# Reading a Three-Helix Binder Against a Capsid Protein, One Change at a Time

The target is a capsid protein, a building block of a virus's shell; the stretch used here may be one domain of it.

Target sequence: MDEPKILPEWRQAVRDFLQEGFKAGDVISKAWLEEHFEIRALDEDEQMTAAEYQERQFKWLQCIDSFRAELLEEHQIYLANVHGTGYRLVPPGDQTAVAQDRFEAQVRKAYKQTDKTLRNVRLAELTDDERRKNVDAIAKLSMLRGMHKGLLE

The binder is a 63-residue minibinder, a bundle of three helices.

Starting design: SKELLEKLLRLAEGLLATPDAPDAKRFAYRILKMVEENELDSEQLMDKIDVVEEYIAFVKKNS

Predicted complex (target, then binder):
């Protein structure tokens, strides 16, 4: 028995990925990732039960989340999902636009959800002070939403 | 995005509505729990949509 720790499969996959020499714009196949996460193959065996398949898929979700996070945070490599194919190594020149598009979508969602909650308070159950805070919050949100929209255009 | 979340929820609801499929219901509940407990970004939502669609295809091929 050797060393005090064994790397999780996704950490070893990060090492393998960095050694492989993938280039900006490459699409890393899901098969490559499954192999390096040590995910049980869906080959000619066909003996996998539905329960085993589910655990396989949840292990995949855990591994891909951790793998992508480490590549981004520690190695400045951003992978974007290519539906049904794999993950694209986003060229650094495209990464700002991708991040901005994601930010804009999240902000629009947050404004809409917050506005909905603020406008659907049972006002009759509020004190005068609570009503004043509600009106003030709606006004502030509307102003911020308008300023944000102007900056993005 | 909202569209991705709505798609994921629709897929999970379809699994919950499947009669005599306890494995599918367990899978759907686990996905829904992740959605409830986390603020998922678009990439995480797409990953989960992919997995749910693959599960549906797996069940169809093996039924």
């Amino acid at each position: 028995m050797d060393e005090p720790k064994i790397l999780p499969e996704w950490r070893q996959a990060v090492r393998d990925f960095l050694q492989e020499g993938f280039k900006a714009g490459d699409v890393i196949s899901k098969a490559w990732l499954e192999e390096h996460f040590e995910i049980r193959a869906l080959d000619e065996d066909e003996q996998m039960t539905a329960a085993e398949y589910q655990e396989r898929q949840f292990k995949w979700l855990q591994c891909i989340d951790s793998f992508r996070a480490e590549l981004l945070e520690e190695h400045q490599i951003y992978l974007a999902n290519v539906h049904g194919t794999g993950y694209r190594l986003v060229p650094p020149g495209d990464q700002t636009a991708v991040a901005q598009d994601r930010f804009e979508a999240q902000v629009r969602k947050a404004y809409k959800q917050t506005d909905k909650t603020l406008r659907n308070v049972r006002l009759a159950e509020l004190t005068d002070d609570e009503r004043r805070k509600n009106v003030d919050a709606i006004a502030k949100l509307s102003m911020l939403r308008g300023m944000h929209k102007g900056l993005l255009e | 995005s909202k569209e991705l979340l709505e798609k994921l929820l629709r897929l999970a609801e379809g699994l919950l509505a499947t009669p005599d499929a306890p494995d599918a219901k367990r899978f759907a509940y686990r996905i829904l729990k992740m959605v409830e407990e986390n603020e998922l970004d678009s990439e995480q939502l797409m990953d989960k949509i992919d997995v749910v669609e693959e599960y549906i295809a797996f069940v169809k091929k093996n039924s």

Every structure and every outcome below is a model's prediction; nothing here has been measured in a laboratory.

In the modelled complex, the binder's second and third helices lie against the target, while its first helix makes no steady contact. Helix 2 packs around the target's Phe58, with Arg30 also pairing with the target's Glu55. Helix 3 runs from polar contacts near the target's Arg68 and Asn81 to Phe58 of the binder, which rests on the target's Tyr53. This design is the first template. Each variant is compared with the template of the moment, and replaces it only if predicted to bind better.

## Tryptophan for Asp23 and Tyr55, methionine for Phe27

This variant has tryptophan in place of Asp23, methionine in place of Phe27 and tryptophan in place of Tyr55. In helix 2, Asp23 packs on the target's Ala50 and its backbone hydrogen-bonds to Gln54, while Phe27 packs on Gln54 and Phe58. In helix 3, Tyr55 packs on the target's Tyr53 and Gln54. True or false: the variant would outperform the template in binding the target?

Result: False. It is predicted to underperform by a wide margin. The model settles on no reliable placement, so the new contacts cannot be read. The added bulk may be hard to fit, but three changes came together and none can be singled out.

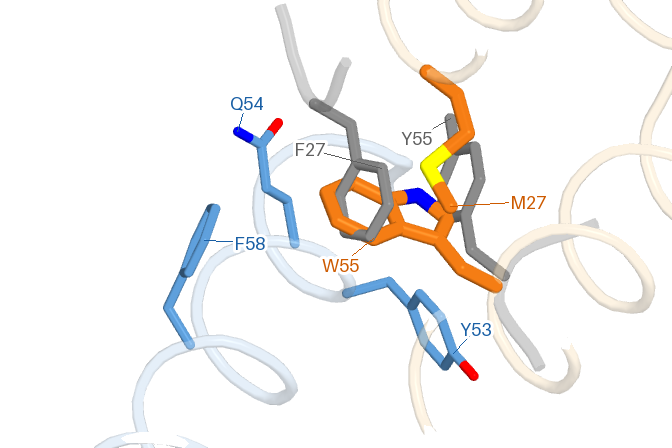
Tryptophan in place of Tyr55 and methionine in place of Phe27, near the target's Tyr53, Gln54 and Phe58; old side chains are gray, new ones orange and target residues blue. These views use one predicted model apiece and draw its polar contacts as dashes; the text counts only contacts that most of the models share.

## Asparagine for Asp23, leucine for Arg30, serine for Asp50

Here asparagine stands in place of Asp23, leucine in place of Arg30 and serine in place of Asp50. Arg30 forms a salt bridge with the target's Glu55 and packs on Phe58; Asp50, in helix 3, hydrogen-bonds to the target's Asn81 and His83. Does this leave the binder binding the target better or worse than the template?

Result: Worse, and by a large predicted margin. Again no dependable pose emerges. Leucine has no charge to offer Glu55, which probably hurts, though the other two changes may matter as much.

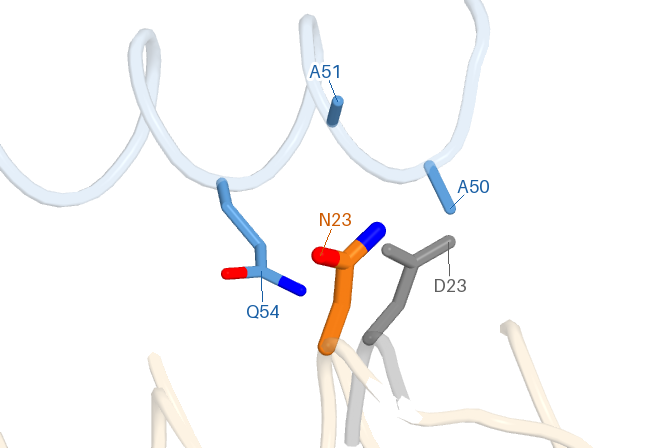
Asparagine in place of Asp23, laid onto the earlier design's pose, with the target's Ala50, Ala51 and Gln54.

## Methionine for Ile31, glycine for Asp41, methionine for Glu54

Ile31 in helix 2 packs on the target's Phe58, and Asp41, in the loop before helix 3, forms a salt bridge with Arg102. Glu54 in helix 3 pairs with the target's Lys30 and hydrogen-bonds to Gln57, while its backbone bonds to Tyr53. The changes are methionine in place of Ile31, glycine in place of Asp41 and methionine in place of Glu54. Should we expect binding to stay intact, or to change?

Result: It changes, for the worse, according to the prediction. The variant's contacts are too uncertain to describe. Two of the changes remove negative charges that face positive target residues, a likely cost that cannot be divided between them.

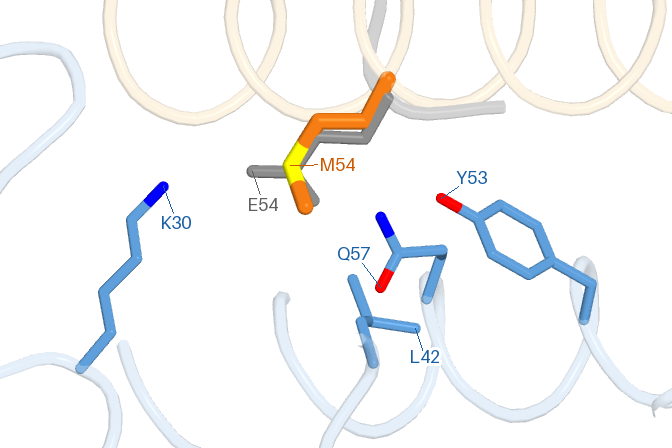
Methionine in place of Glu54, with the target's Lys30, Leu42, Tyr53 and Gln57.

## Methionine for Asp47

Only one residue changes: methionine in place of Asp47, in helix 3. Asp47 forms a salt bridge with the target's Arg68, hydrogen-bonds to Asn81 and Tyr87, and packs on Tyr87, despite sitting near the like-charged Asp65. True or false: this variant would outperform the template?

Result: False. It is predicted to underperform. The model offers no trustworthy view of methionine's contacts, but the side chain is uncharged and cannot form the salt bridge with Arg68. With a single change, the predicted loss belongs to this position.

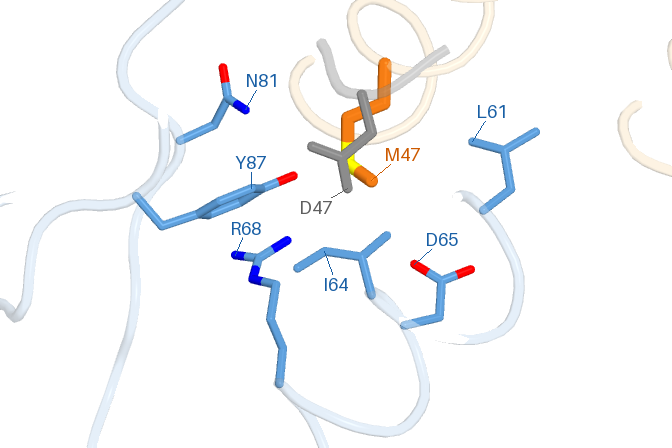
Methionine in place of Asp47, with the target's Leu61, Ile64, Asp65, Arg68, Asn81 and Tyr87.

## Glutamate for Arg30, glycine for Asp41, arginine for Gln44

The variant carries glutamate in place of Arg30, glycine in place of Asp41 and arginine in place of Gln44. Arg30 pairs with the target's Glu55, Asp41 pairs with Arg102, and Gln44, early in helix 3, only grazes Asp65 and Arg68. Is the binder now better or worse than the template at binding the target?

Result: Worse, with a large predicted drop. The interface is not confidently modelled. Glutamate at position 30 would bring a negative charge toward the target's own Glu55, a probable source of repulsion, though the change does not act alone.

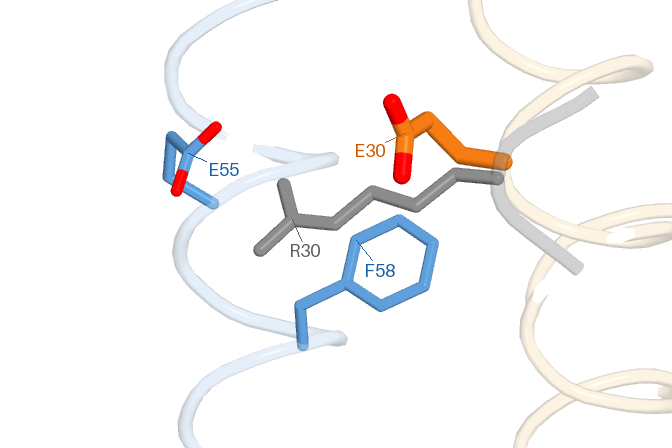
Glutamate in place of Arg30, laid onto the earlier design's pose, with the target's Glu55 and Phe58.

## Arginine for Lys48

Lys48, in the middle of helix 3, packs on the target's Leu61. The single change is arginine in place of Lys48, which keeps the positive charge. Should we expect binding to the target to hold steady, or to shift?

Result: It shifts, for the better, and the predicted gain is large. Arg48 still packs on Leu61 and now forms a salt bridge with the target's Asp65, which likely explains much of the gain. Nearby, Met34 also reaches Leu61, while Glu53 loses its hydrogen bond to His83. The template now carries Arg48.

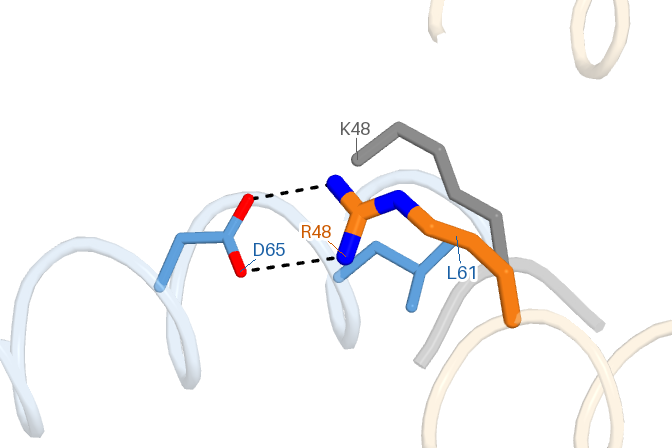
Arginine in place of Lys48, with the target's Leu61 and Asp65.

## Asparagine for Arg30, leucine for Glu43, leucine for Phe58

Three changes meet here: asparagine in place of Arg30, leucine in place of Glu43 and leucine in place of Phe58. Glu43, at the start of helix 3, packs on the target's Arg68 and Ala80 and hydrogen-bonds to the backbone of Asn81. Phe58, near the end of that helix, packs on Tyr53. True or false: the variant would outperform the template?

Result: False. The prediction has it underperforming. Asn30 still packs on Phe58 but loses the salt bridge with Glu55; Leu43 packs on Arg68 and Tyr78 without the hydrogen bond; Leu58 stays on Tyr53. Lost polar contacts are the likely theme, with no single change to blame.

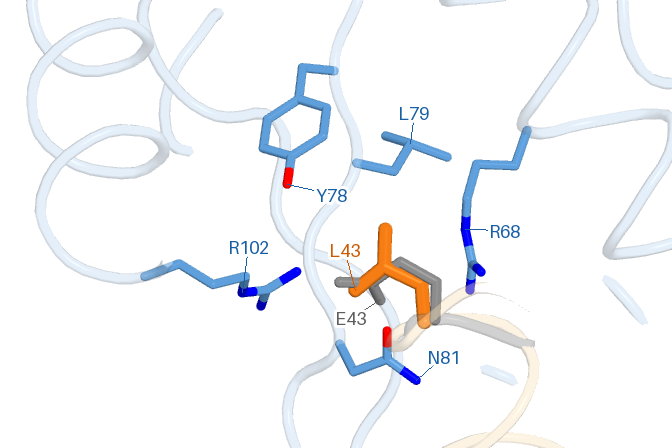
Leucine in place of Glu43, with the old binder laid onto the new pose and the target's Arg68, Tyr78, Leu79, Asn81 and Arg102.

## Serine for Glu39

Glu39 sits in the loop between helices 2 and 3 and makes only slight contact with the target's Gln106. With serine in place of Glu39 as the sole change, is binding better or worse than the template's?

Result: Neither; predicted binding looks about equal. Ser39 makes no steady contact with the target. A residue that contributed so little probably had little to lose. The template is unchanged.

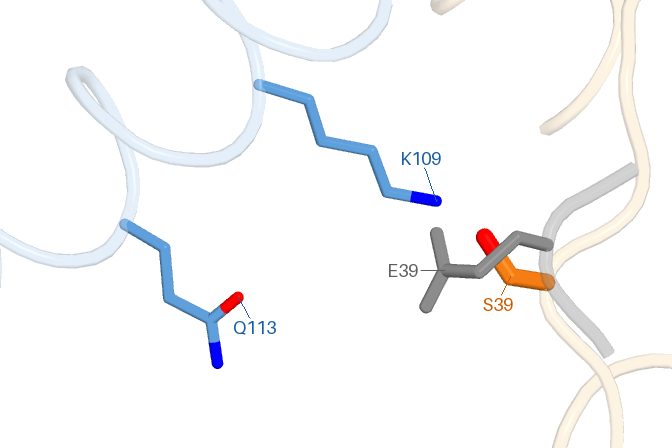
Serine in place of Glu39, with the target's Lys109 and Gln113.

## Isoleucine for Phe58

This time isoleucine in place of Phe58 is the only change. Phe58 packs on the target's Tyr53. Should we expect this to leave binding intact, or to change it?

Result: It is predicted to leave binding about intact, so Phe58 stays in the template. Ile58 still packs on Tyr53, and Tyr55 trades its packing on Gln54 for a hydrogen bond to the same residue. Both side chains at 58 are greasy, which probably lets one stand in for the other.

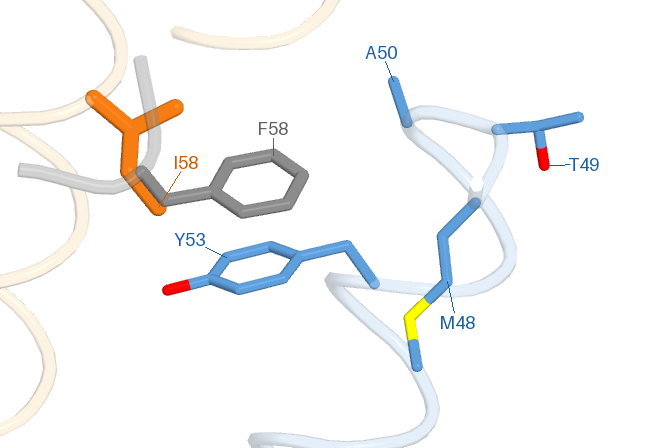
Isoleucine in place of Phe58, with the target's Met48, Thr49, Ala50 and Tyr53.

## Tyrosine for Arg48, threonine for Asp50, methionine for Phe58

The variant has tyrosine in place of Arg48, threonine in place of Asp50 and methionine in place of Phe58. Arg48 packs on Leu61 and pairs with Asp65; Asp50 hydrogen-bonds to Asn81 and His83; Phe58 packs on Tyr53, all on the target. True or false: it would outperform the template?

Result: False. It is expected to underperform. Tyr48 keeps Leu61 but not the salt bridge, Thr50 has only faint contact with Lys30 and His83, and Met58 still packs on Tyr53. Met34 also loses its packing on Phe58 and Leu61. The missing charged contacts are the likeliest cost.

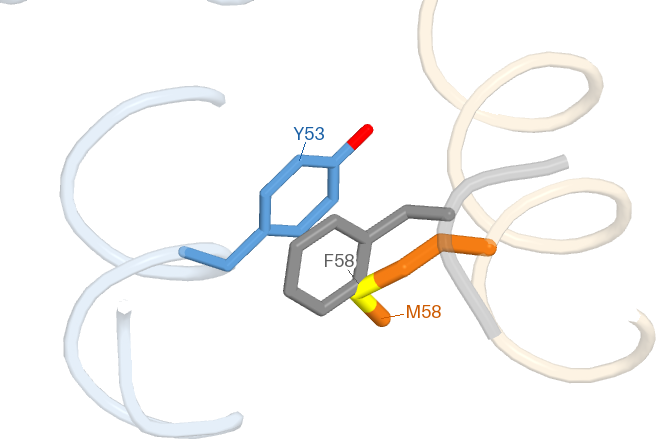
Methionine in place of Phe58, with the old binder laid onto the new pose and the target's Tyr53.

## Tyrosine for Asp23, phenylalanine for Asp41, asparagine for Val51

Asp23 touches the target's Ala50 and Gln54, Asp41 packs on and pairs with Arg102, and Val51, in helix 3, packs on Gln57 and Leu61. The changes are tyrosine in place of Asp23, phenylalanine in place of Asp41 and asparagine in place of Val51. Better or worse than the template?

Result: Worse, by a wide predicted margin. No settled pose is available to inspect. Phenylalanine cannot pair with Arg102, and polar asparagine seems a poor match for Leu61; either could contribute.

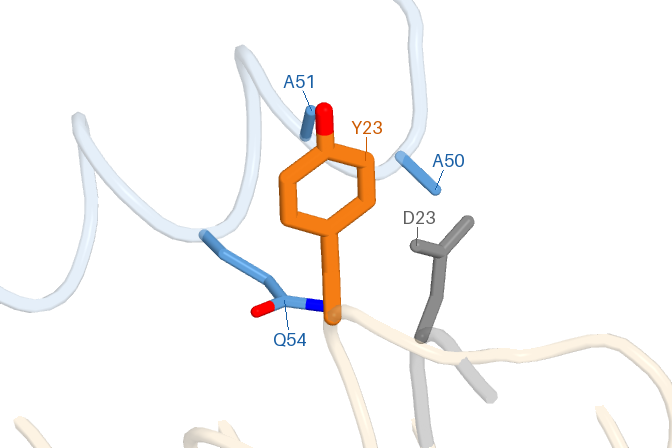
Tyrosine in place of Asp23, laid onto the earlier design's pose, with the target's Ala50, Ala51 and Gln54.

## Leucine for Glu43, tyrosine for Glu54, proline for Phe58

Now leucine stands in place of Glu43, tyrosine in place of Glu54 and proline in place of Phe58. The old residues bond to the target's Asn81 backbone, pair with Lys30 and pack on Tyr53, respectively. Should binding stay as it is, or change?

Result: It changes, for the worse, and the predicted fall is large. The new contacts cannot be trusted. Proline tends to disrupt helices, and position 58 lies within one, so it is a plausible culprit alongside the lost charges.

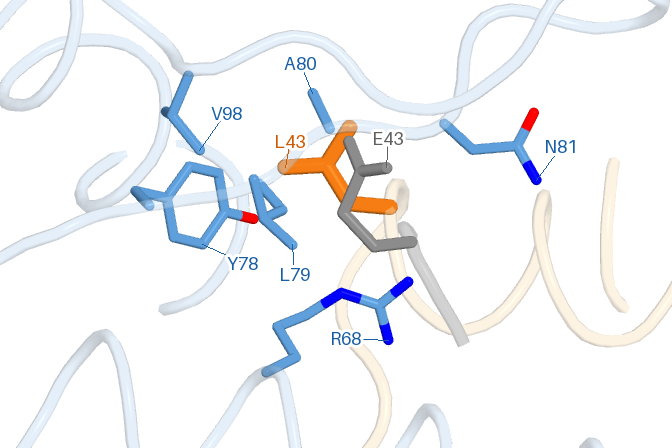
Leucine in place of Glu43, laid onto the earlier design's pose, with the target's Arg68, Tyr78, Leu79, Ala80, Asn81 and Val98.

## Lysine for Arg26, glutamine for Glu43, lysine for Arg48

Arg26, in helix 2, has no steady target contact. Glu43 packs on Arg68 and Ala80 and bonds to the backbone of Asn81, while Arg48 packs on Leu61 and pairs with Asp65. The variant has lysine in place of Arg26, glutamine in place of Glu43 and lysine in place of Arg48. True or false: it would outperform the template?

Result: False. It is predicted to underperform badly. Lys26 merely brushes Gln54. Gln43 keeps Ala80 and the Asn81 bond but not Arg68, and Lys48 keeps only Leu61. Losing the Asp65 salt bridge is a likely contributor, since gaining it accompanied a large predicted improvement earlier.

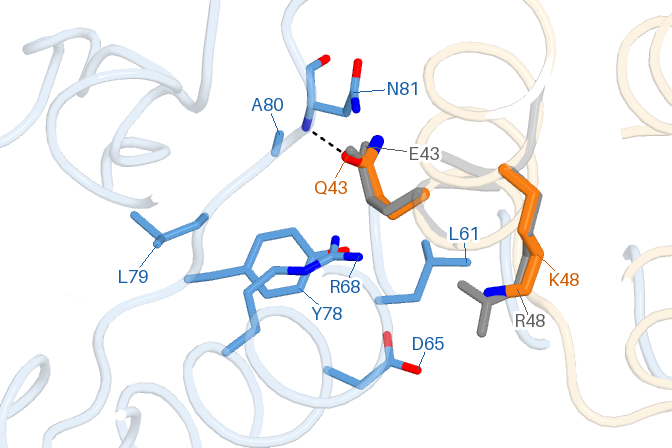
Glutamine in place of Glu43 and lysine in place of Arg48, with the target's Leu61, Asp65, Arg68, Tyr78, Leu79, Ala80 and Asn81.

## Serine for Ile31, leucine for Glu43, serine for Tyr55

The changes are serine in place of Ile31, leucine in place of Glu43 and serine in place of Tyr55. Ile31 packs on the target's Phe58, Glu43 bonds to the backbone of Asn81, and Tyr55 packs on Tyr53 and Gln54. Is the result better or worse than the template?

Result: Worse, with a large predicted loss. The model is unsure how this variant sits. Serine is small and polar, so at 31 and 55 it probably gives up packing, but leucine at 43 may share the blame.

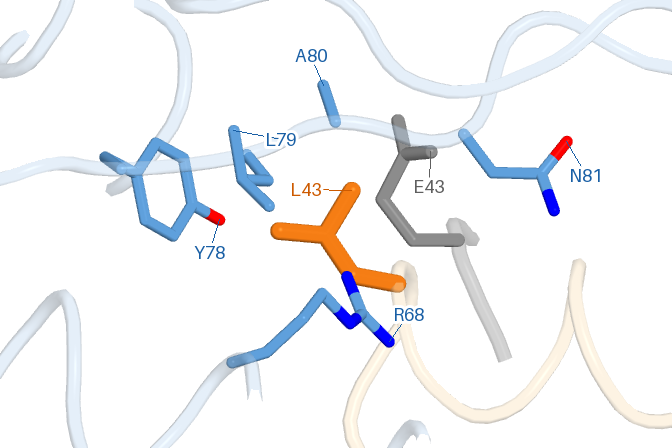
Leucine in place of Glu43, with the target's Arg68, Tyr78, Leu79, Ala80 and Asn81.

## Aspartate for Glu13, glycine for Glu39, glutamine for Glu43

Glu13, in helix 1, does not steadily touch the target, and Glu39 only skims Gln106. Glu43 packs on Arg68 and Ala80 and bonds to the backbone of Asn81. The variant has aspartate in place of Glu13, glycine in place of Glu39 and glutamine in place of Glu43. Should we expect binding to stay intact, or to change?

Result: It changes, for the better, by prediction. Gln43 keeps all of Glu43's listed contacts, while Asp13 and Gly39 make no steady ones. The contacts therefore do not explain the gain, and it cannot be assigned to one change. All three join the template.

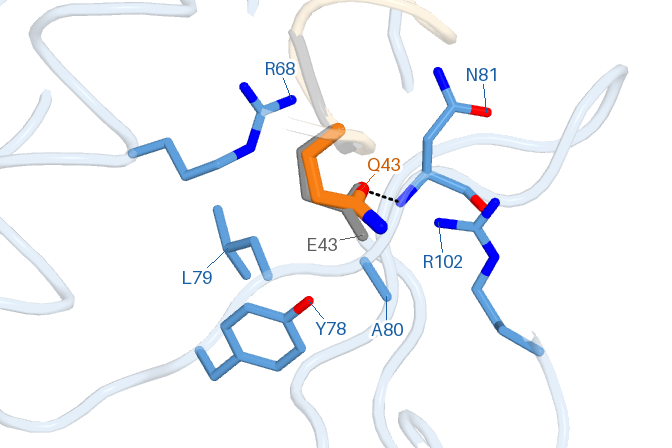
Glutamine in place of Glu43, with the old binder laid onto the new pose and the target's Arg68, Tyr78, Leu79, Ala80, Asn81 and Arg102.

## Methionine for Ile31, phenylalanine for Leu40, alanine for Met46

This variant puts methionine in place of Ile31, phenylalanine in place of Leu40 and alanine in place of Met46. Ile31 packs on the target's Phe58, Leu40 in the loop has no steady contact, and Met46 in helix 3 packs on Asn81. True or false: it would outperform the template?

Result: True. It is predicted to outperform it. Met31 still packs on Phe58 and Ala46 on Asn81, while Phe40 lightly touches Ala105 and Arg108. Met34 loses Leu61. These small shifts do not clearly account for the gain, which belongs to the set. The template takes on all three changes.

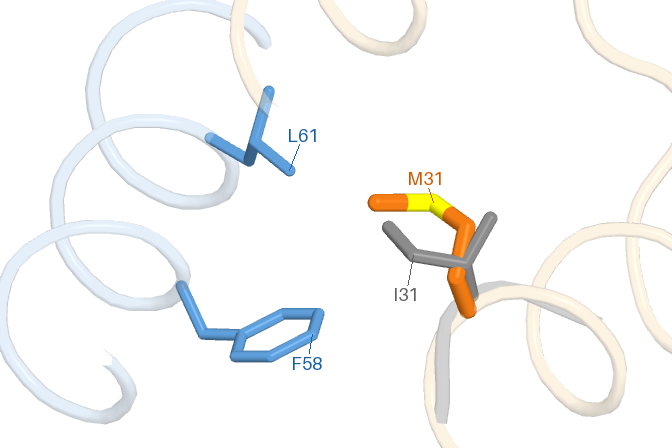
Methionine in place of Ile31, with the old binder laid onto the new pose and the target's Phe58 and Leu61.

## Methionine for Arg48, leucine for Glu53, tyrosine for Phe58

Here methionine stands in place of Arg48, leucine in place of Glu53 and tyrosine in place of Phe58. Arg48 pairs with the target's Asp65 and packs on Leu61, Glu53 has a marginal contact with His83, and Phe58 now packs on both Ala50 and Tyr53. Better or worse than the template?

Result: Worse, and the predicted drop is large. The variant's placement is unclear. Methionine cannot form a salt bridge with Asp65, which likely costs something, though the other changes are not ruled out.

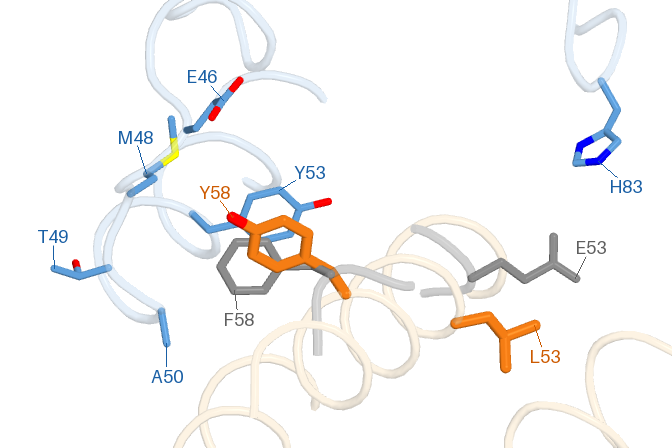
Tyrosine in place of Phe58 and leucine in place of Glu53, laid onto the earlier design's pose, with the target's Glu46, Met48, Thr49, Ala50, Tyr53 and His83.

## Tyrosine for Arg26, histidine for Arg30, alanine for Asn38

Arg26 lightly touches the target's Gln54, Arg30 pairs with Glu55 and packs on Phe58, and Asn38, in the loop, grazes Lys109. The variant has tyrosine in place of Arg26, histidine in place of Arg30 and alanine in place of Asn38. Should binding hold, or change?

Result: It changes, for the worse, with a large predicted loss. The modelled pose is not dependable. Histidine is often uncharged near neutral pH, so it may be a weaker partner for Glu55, but the three changes cannot be separated.

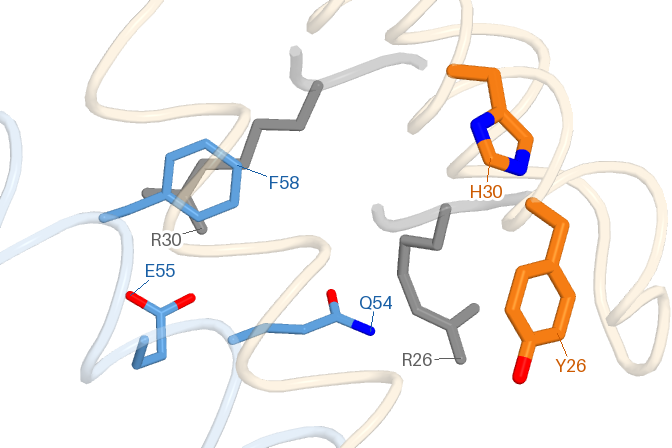
Histidine in place of Arg30 and tyrosine in place of Arg26, laid onto the earlier design's pose, with the target's Gln54, Glu55 and Phe58.

## The design that stands

The overall best is the template formed when Met31, Phe40 and Ala46 came in, on top of Arg48, Asp13, Gly39 and Gln43.

Final design: SKELLEKLLRLADGLLATPDAPDAKRFAYRMLKMVEENGFDSQQLADRIDVVEEYIAFVKKNS

Its predicted binding is far better than the starting design's, and its interface is confidently modelled.

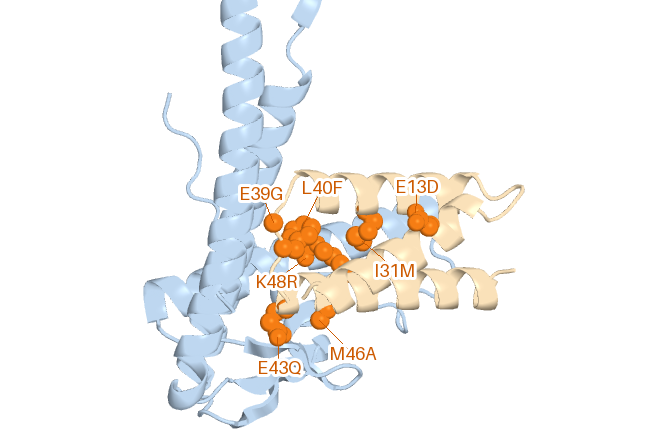
The whole final complex, with the target in pale blue, the binder in pale orange and the side chains that differ from the start as orange spheres.

## What this target wants from a binder

The clearest lessons come from single changes. At position 48, the predictions favor arginine, which can pack on the target's Leu61 and pair with Asp65; lysine was predicted to be much weaker, and tyrosine and methionine appeared only in losing sets. At position 47, they favor aspartate, facing the target's Arg68, over methionine.

Other positions carry more doubt, because their changes came in groups. Arg30 faces the target's Glu55, and every replacement tried fell in a losing set. The same holds for Glu54, which faces Lys30, and for Asp50, near Asn81 and His83. Keeping these charged residues is the safer choice. At 43, a polar side chain looks preferable: glutamine appears in the final design, while leucine appeared only in losing sets.

The target's Phe58 and Tyr53 call for packing. Phe27 and Met34 suit the first, as does isoleucine or methionine at 31; Tyr55 and a greasy residue at 58 suit the second, with phenylalanine and isoleucine predicted to be about equal there. The loop at 39 appears tolerant.

What to avoid, then, is removing a charge that has an opposite partner on the target, placing like charges together, or swapping packing residues for small polar ones. Good contacts are still not the whole story: two of the predicted improvements came with little visible change at the interface.